# Designing a nanobody against a VOC domain-containing protein

The target is a VOC domain-containing protein from Coriobacteriaceae: MQLSYAHTGIPITHQLGGMRYAPPMKLWISDPTISPDGIEYLYFEEGSPAPSMMKTHTHVALSTDDLDEAAAWCDEVVLGPFEDEPLPGMKQDVLFARKDDLLIEFCCSQ

The starting nanobody, numbered sequentially rather than by an antibody scheme: QVQLVESGGGLVQAGGSLRLSCAASGSKVRYLIMGWYRQAPGKQRELVAAINTDGDINYADSVKGRFTLSRDNAKNTVYLQMNSLKPEDTAVYYCNVRALPDYWGQGTQVTVSS

Co-folded model of the target and the binder:
């Protein structure tokens, strides 16, 4: 299993300018590739169906070549796997999992 | 990679019952946010019922008390039990996984005759 750092995500309590909205999760998300700090900020609206750990914990996002091995390395799956397309034509499988008190997002291209 | 297979739609008389099934593969339903939406001709697709990973269930007001959503983790399937059906429940019903973007099944027709 190969792992490489992608970004850190931090849940916050208010919208920032320039966030995109993800209606299924009632979630506003900033783009870590264009922010000066490289951080993905997440604002979950009241009533968001997202798991509570995603709303309360900073997450580390790691790229992996093996999602199943990544999940097995963790203590518990929190959400997923599910398909994500952060840029047009760039599909990835995504999995949120917990290892001890750490929330990890795993991304696997293709 | 989550795949959804819907079943259980059909024609039923008013006051009758149907049970819709959505079998998932590629991920466990326990770790997904799943539910049912419906779309009648000329109307927008609307939420019917959804269950989150914690087991909390949300119903549209128009179906509360008549429809019951359940999840069977062993069969990796989500069910919608529809009782006391009315002609206004006639629609294509879609199984859904909330993701970024959403996954949708192909849909199953429910027709309620008077």

Every structure and binding outcome here is a computer prediction, not an experimental measurement.

## CDR3 and the target helix

We begin with Ala99Asn and Asp102Val in the nanobody's CDR3, and this mutant comes out behind in the prediction. In the starting design, our baseline, Ala99 rests against target Phe82, and Asp102 against Pro24 in a target helix. The mutant cannot be placed reliably on the target, so we have no new contacts to read, and either mutation could be responsible.

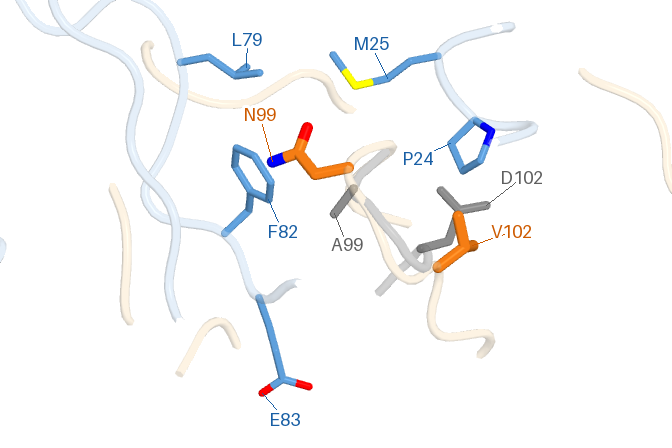
Ala99Asn and Asp102Val near target Pro24 and Phe82, with old side chains gray, new ones orange and target residues blue. Only one of the repeated predictions is pictured each time, with dashes for its possible hydrogen bonds; the text counts only contacts that most of the models share.

Next is Leu100Tyr, which is predicted to bind worse. The original leucine nestles against target Ala22 and Met25, while the tyrosine's position is uncertain. Perhaps this nonpolar patch accommodates a hydroxyl-tipped ring poorly.

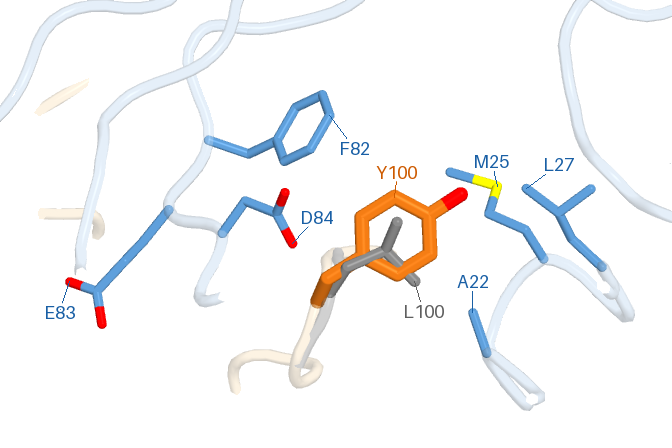
Leu100Tyr near target Ala22, Met25, Leu27 and Phe82.

With Ala99Val and Leu100Thr together, computed binding goes down. No dependable arrangement replaces the old contacts with target Phe82, Ala22 and Met25. Both new side chains branch close to the backbone, which might distort the loop, and threonine is shorter and more polar than leucine.

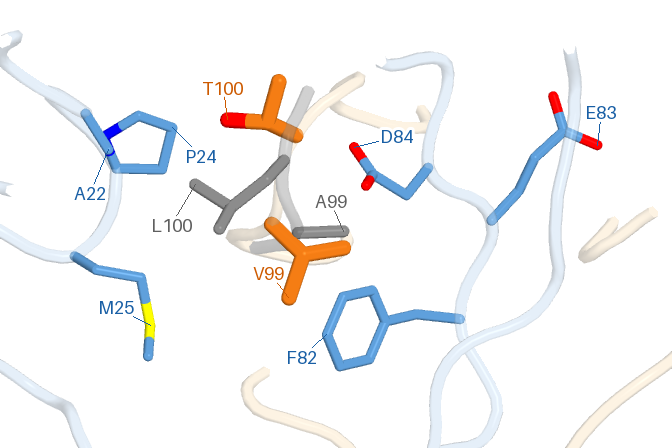
Ala99Val and Leu100Thr near target Ala22, Met25 and Phe82.

## CDR1 and the surface around target Gly80

Moving to CDR1, Ser27Asn with Arg30Ser is disfavored by the calculation. In the baseline, Ser27 hydrogen-bonds to the backbone of target Gly80 and lies against Pro81, while Arg30 only grazes target Glu76. Asparagine may fit that loop less neatly, but the mutant's placement is unclear and we cannot separate the mutations.

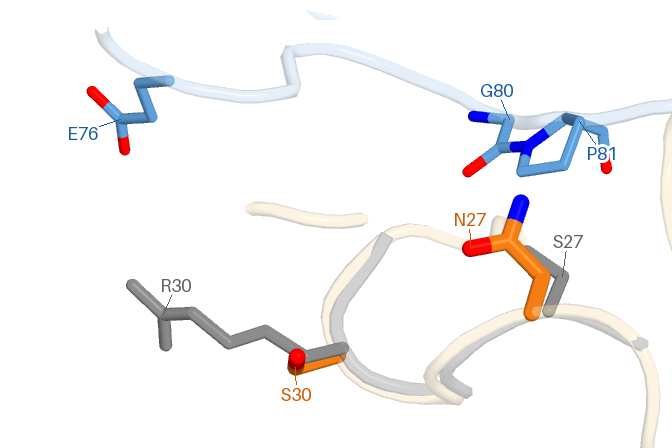
Ser27Asn and Arg30Ser overlaid on the baseline pose, near target Glu76, Gly80 and Pro81.

Pairing Ser27Arg with Tyr103Ile in CDR3 is expected to reduce affinity. The baseline's Tyr103 leans on target Phe82 and Glu83 and hydrogen-bonds to the Glu83 backbone. The new geometry is unresolved, but losing that ring could hurt, as could a long arginine where serine met the target loop.

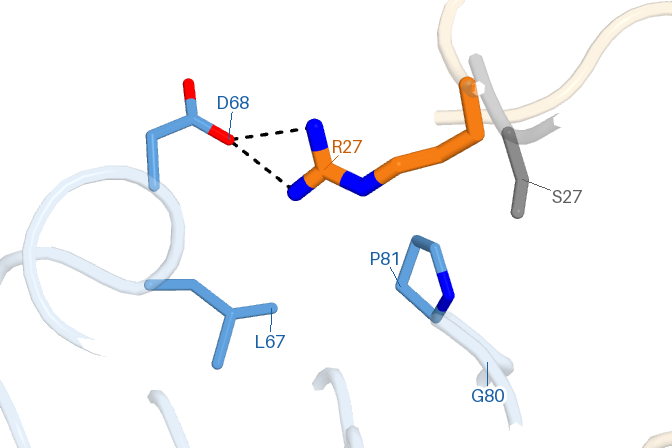
Ser27Arg near target Asp68, Gly80 and Pro81.

Now take Leu32Val with Ile33Met, a mutant predicted to bind worse. The nanobody's Leu32 normally covers target Gly80, and its Ile33 sits among target Met25, Pro49 and Leu79. The replacements remain hydrophobic yet yield no trustworthy complex, which suggests that shape matters here.

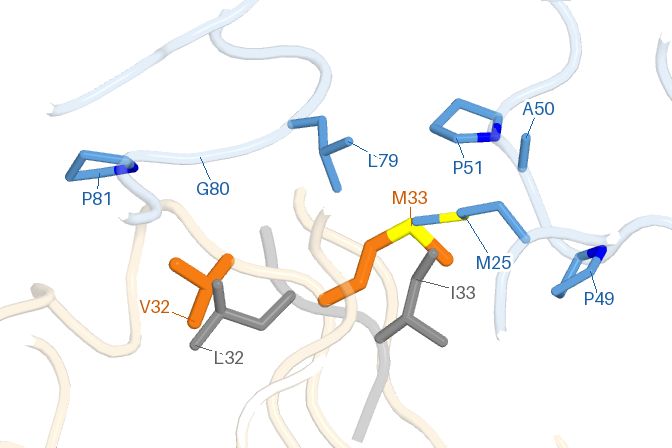
Leu32Val and Ile33Met near target Met25, Pro49, Leu79 and Gly80.

Leu32Ile, on its own, falls behind in the prediction. It merely moves a branch in the side chain that touched target Gly80. Glycine leaves the backbone exposed, and leucine may lie against it more comfortably, though we have no reliable mutant structure to check.

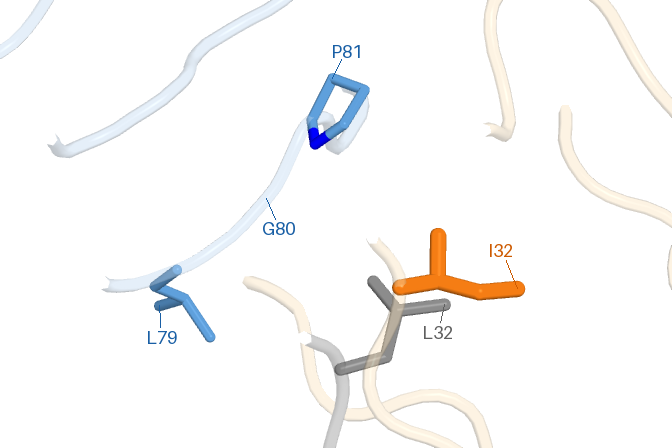
Leu32Ile beside target Leu79, Gly80 and Pro81.

Ile33Val leaves computed binding about the same, so the baseline keeps isoleucine. Valine could plausibly offer similar nonpolar contact to target Met25, Pro49 and Leu79, but where it sits is uncertain.

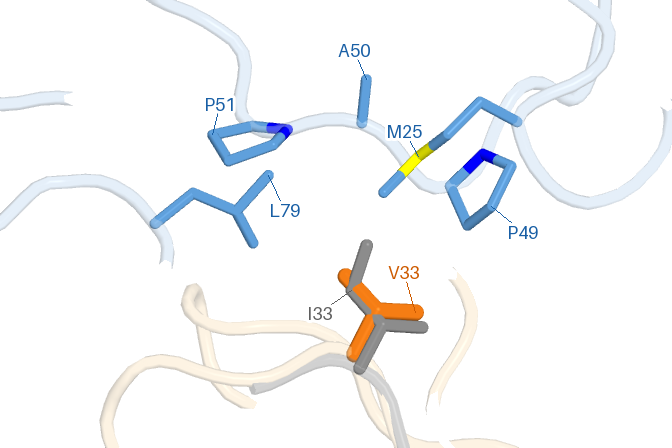
Ile33Val near target Met25, Pro49 and Leu79.

For Leu32Arg, computed binding drops. A flexible, charged side chain replaces the leucine over target Gly80, and no clear binding mode emerges. Alongside the valine and isoleucine mutants, this hints that the starting design prefers leucine's particular shape.

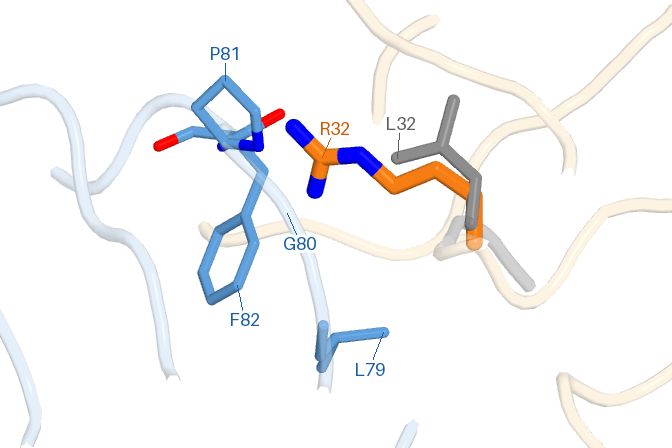
Leu32Arg overlaid on the baseline pose, near target Leu79, Gly80 and Pro81.

One position earlier, Tyr31Met is disfavored by the calculation. The tyrosine rests on target Val77, and its backbone hydrogen-bonds to that of target Gly80. Flexible methionine might support this pairing less well, although its contacts cannot be assigned.

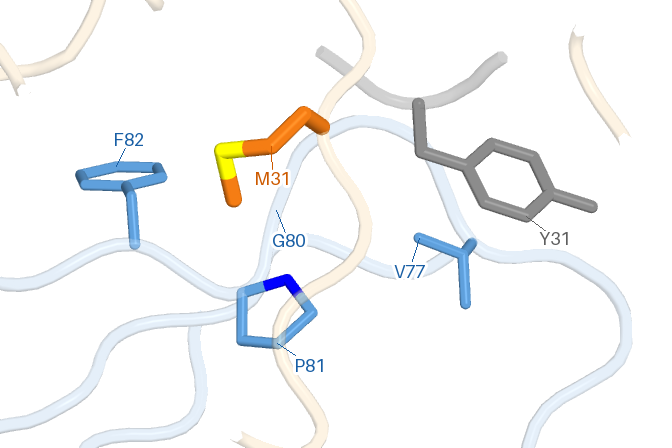
Tyr31Met overlaid on the baseline pose, near target Val77 and Gly80.

Arg30Ile is expected to reduce affinity. The arginine only brushes target Glu76, and the mutant has no settled position, so contacts explain little. Losing a positive charge near that glutamate is one possibility.

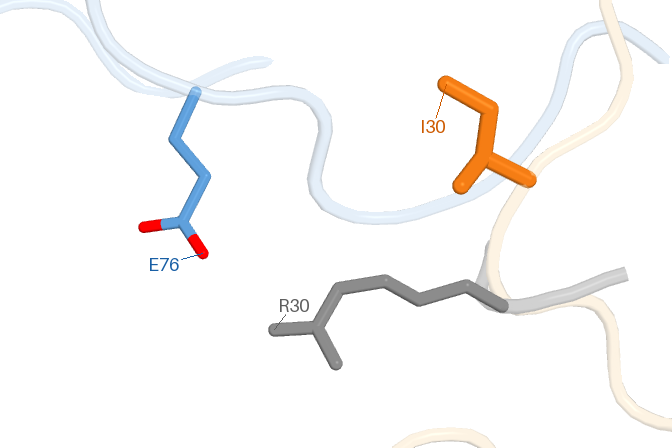
Arg30Ile overlaid on the baseline pose, near target Glu76.

## CDR3 between target Pro24 and Phe82

Combining Tyr31Gly in CDR1 with Leu100Arg in CDR3 gives a mutant that comes out behind in the prediction. Glycine removes the ring that met target Val77, and arginine puts a charge where leucine met target Ala22 and Met25. Either could be costly, and the modelled complex is too uncertain to tell us more.

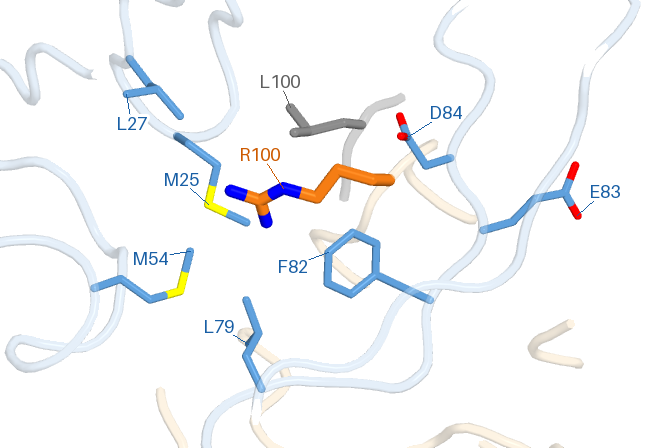
Leu100Arg overlaid on the baseline pose, near target Met25, Leu27 and Phe82.

Now take Arg98Lys with Leu100Phe, a mutant predicted to bind better. Lysine keeps arginine's contact with target Pro24. Phenylalanine retains leucine's contacts with target Ala22 and Met25 and also reaches Leu27 and Phe82. Meanwhile, in CDR1, Ser27 no longer rests on target Pro81, nor Leu32 on target Gly80.

A broad, wholly nonpolar ring seems well suited to spanning this patch, and it lacks the hydroxyl of the tyrosine we saw earlier. Still, neither mutation is tested alone, so the credit belongs to the pair. Both are carried into the new baseline.

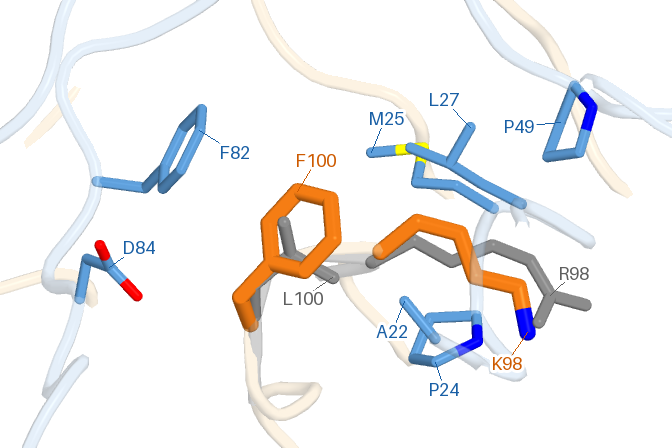
Arg98Lys and Leu100Phe near target Ala22, Pro24, Met25, Leu27 and Phe82.

On that baseline we add Pro101Arg, and computed binding goes up by a large margin. The proline had no consistent contact with the target, and the arginine only skims target Pro24, so direct contact hardly explains the gain.

Look instead at the rest of the nanobody. Ser27 regains target Pro81, Tyr31 settles against target Glu76, and Phe100 reaches target Phe96. In exchange, Ile33 leaves target Met25 and Phe100 leaves target Ala22. Proline restricts the backbone, so replacing it may let CDR3 relax and the interface reseat, though arginine's charge could also contribute. Arg101 joins the baseline.

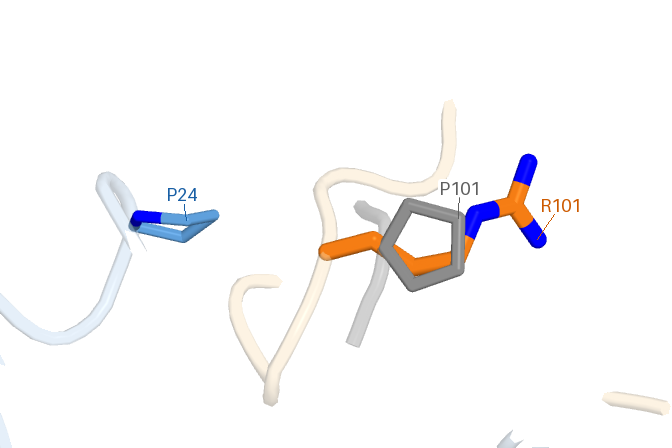
Pro101Arg beside target Pro24.

Next door, Phe100Pro is disfavored by the calculation. In the current baseline, the ring touches target Met25, Phe82, Asp84 and Phe96, whereas proline keeps only Phe82. The nanobody's Ile33 recovers target Met25, but its Tyr31 stops leaning on target Glu76. Proline is probably too compact to span the patch and may also constrain the loop. Phenylalanine stays.

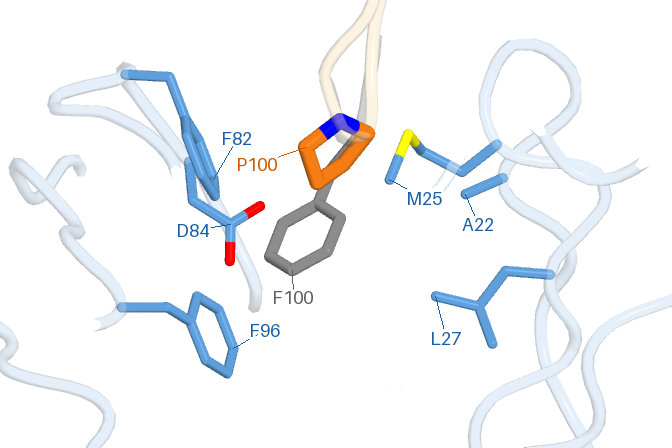
Phe100Pro near target Met25, Phe82, Asp84 and Phe96.

## CDR1 and the target strand at Glu76

Back in CDR1, Ser27Gly with Tyr31His comes out about level in the prediction. Glycine gives up serine's hydrogen bond, now made to the backbone of target Pro81, and scarcely reaches that residue. Histidine loses tyrosine's hydrogen bond and packing with target Glu76, but preserves the Val77 contact and the backbone pairing with Gly80.

Elsewhere, Leu32 returns to target Gly80, Ile33 returns to target Met25, and Phe100 trades target Phe96 for Ala22. These shifts may offset the losses. Neither mutation is kept.

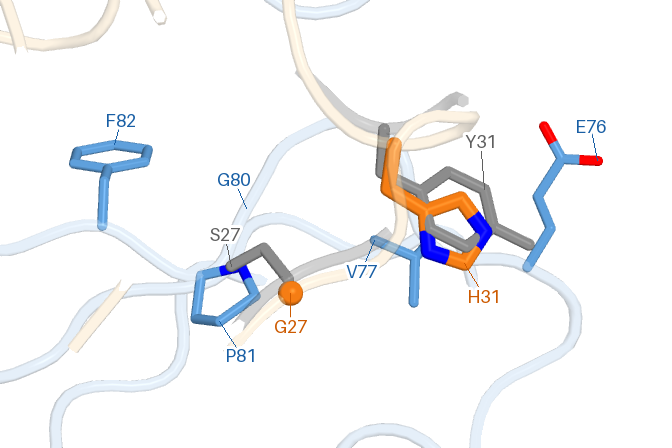
Ser27Gly and Tyr31His near target Glu76, Val77, Gly80 and Pro81.

With Tyr31Asn alone, computed binding is essentially unchanged, and the baseline stands. Asparagine also keeps the target Val77 contact and the Gly80 backbone bond. Tyrosine's contacts with target Glu76 disappear, as does the salt bridge from nanobody Arg30 to that glutamate, so these appear dispensable here. Methionine at position 31 was disfavored in the starting design, so the tolerance may depend on the side chain or on the remodelled CDR3.

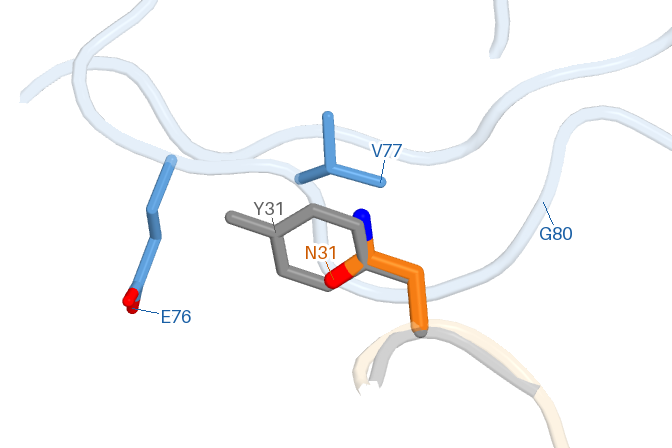
Tyr31Asn near target Glu76, Val77 and Gly80.

## The whole interface

The best design overall carries Arg98Lys, Leu100Phe and Pro101Arg. It is predicted to bind far better than the start, with a confidently modelled interface.

Its sequence is: QVQLVESGGGLVQAGGSLRLSCAASGSKVRYLIMGWYRQAPGKQRELVAAINTDGDINYADSVKGRFTLSRDNAKNTVYLQMNSLKPEDTAVYYCNVKAFRDYWGQGTQVTVSS

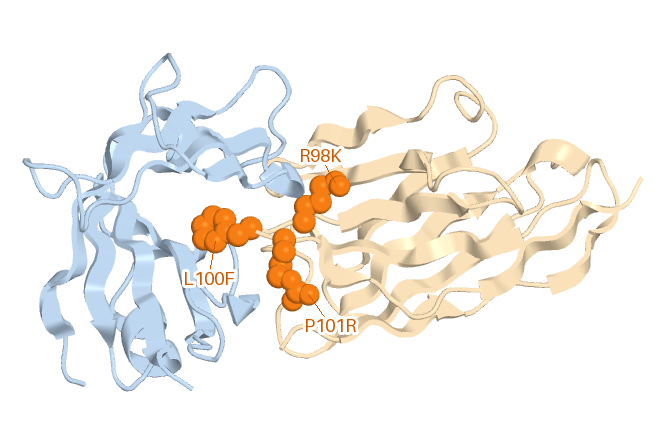
The final complex, with the target pale blue, the nanobody pale orange and the side chains that differ from the start as orange spheres.

So what does this target want? In CDR3, the predictions favor a large nonpolar ring at position 100, lying against target Met25, Phe82, Asp84 and Phe96, together with lysine at 98 on target Pro24. They strongly favor arginine over proline at 101, possibly for the loop's freedom. Around these, nanobody Ala99 meets target Phe82, Asp102 meets target Pro24, and Tyr103 hydrogen-bonds to the target Glu83 backbone.

In CDR1, the favored design pairs the backbone of residue 31 with target Gly80 and rests that residue on target Val77. With the improved CDR3, tyrosine and asparagine serve about equally, as does histidine alongside Gly27. A branched hydrophobic residue at 33 suits target Pro49 and Leu79. In CDR2, Asp54 adds a hydrogen bond to target Ser52, whose importance is untested.

The predictions argue against tyrosine or proline at nanobody position 100, and more tentatively against threonine or arginine there, which appear only with other mutations. At least in the starting design, they also favor keeping Arg30 and Leu32 and avoiding methionine at 31.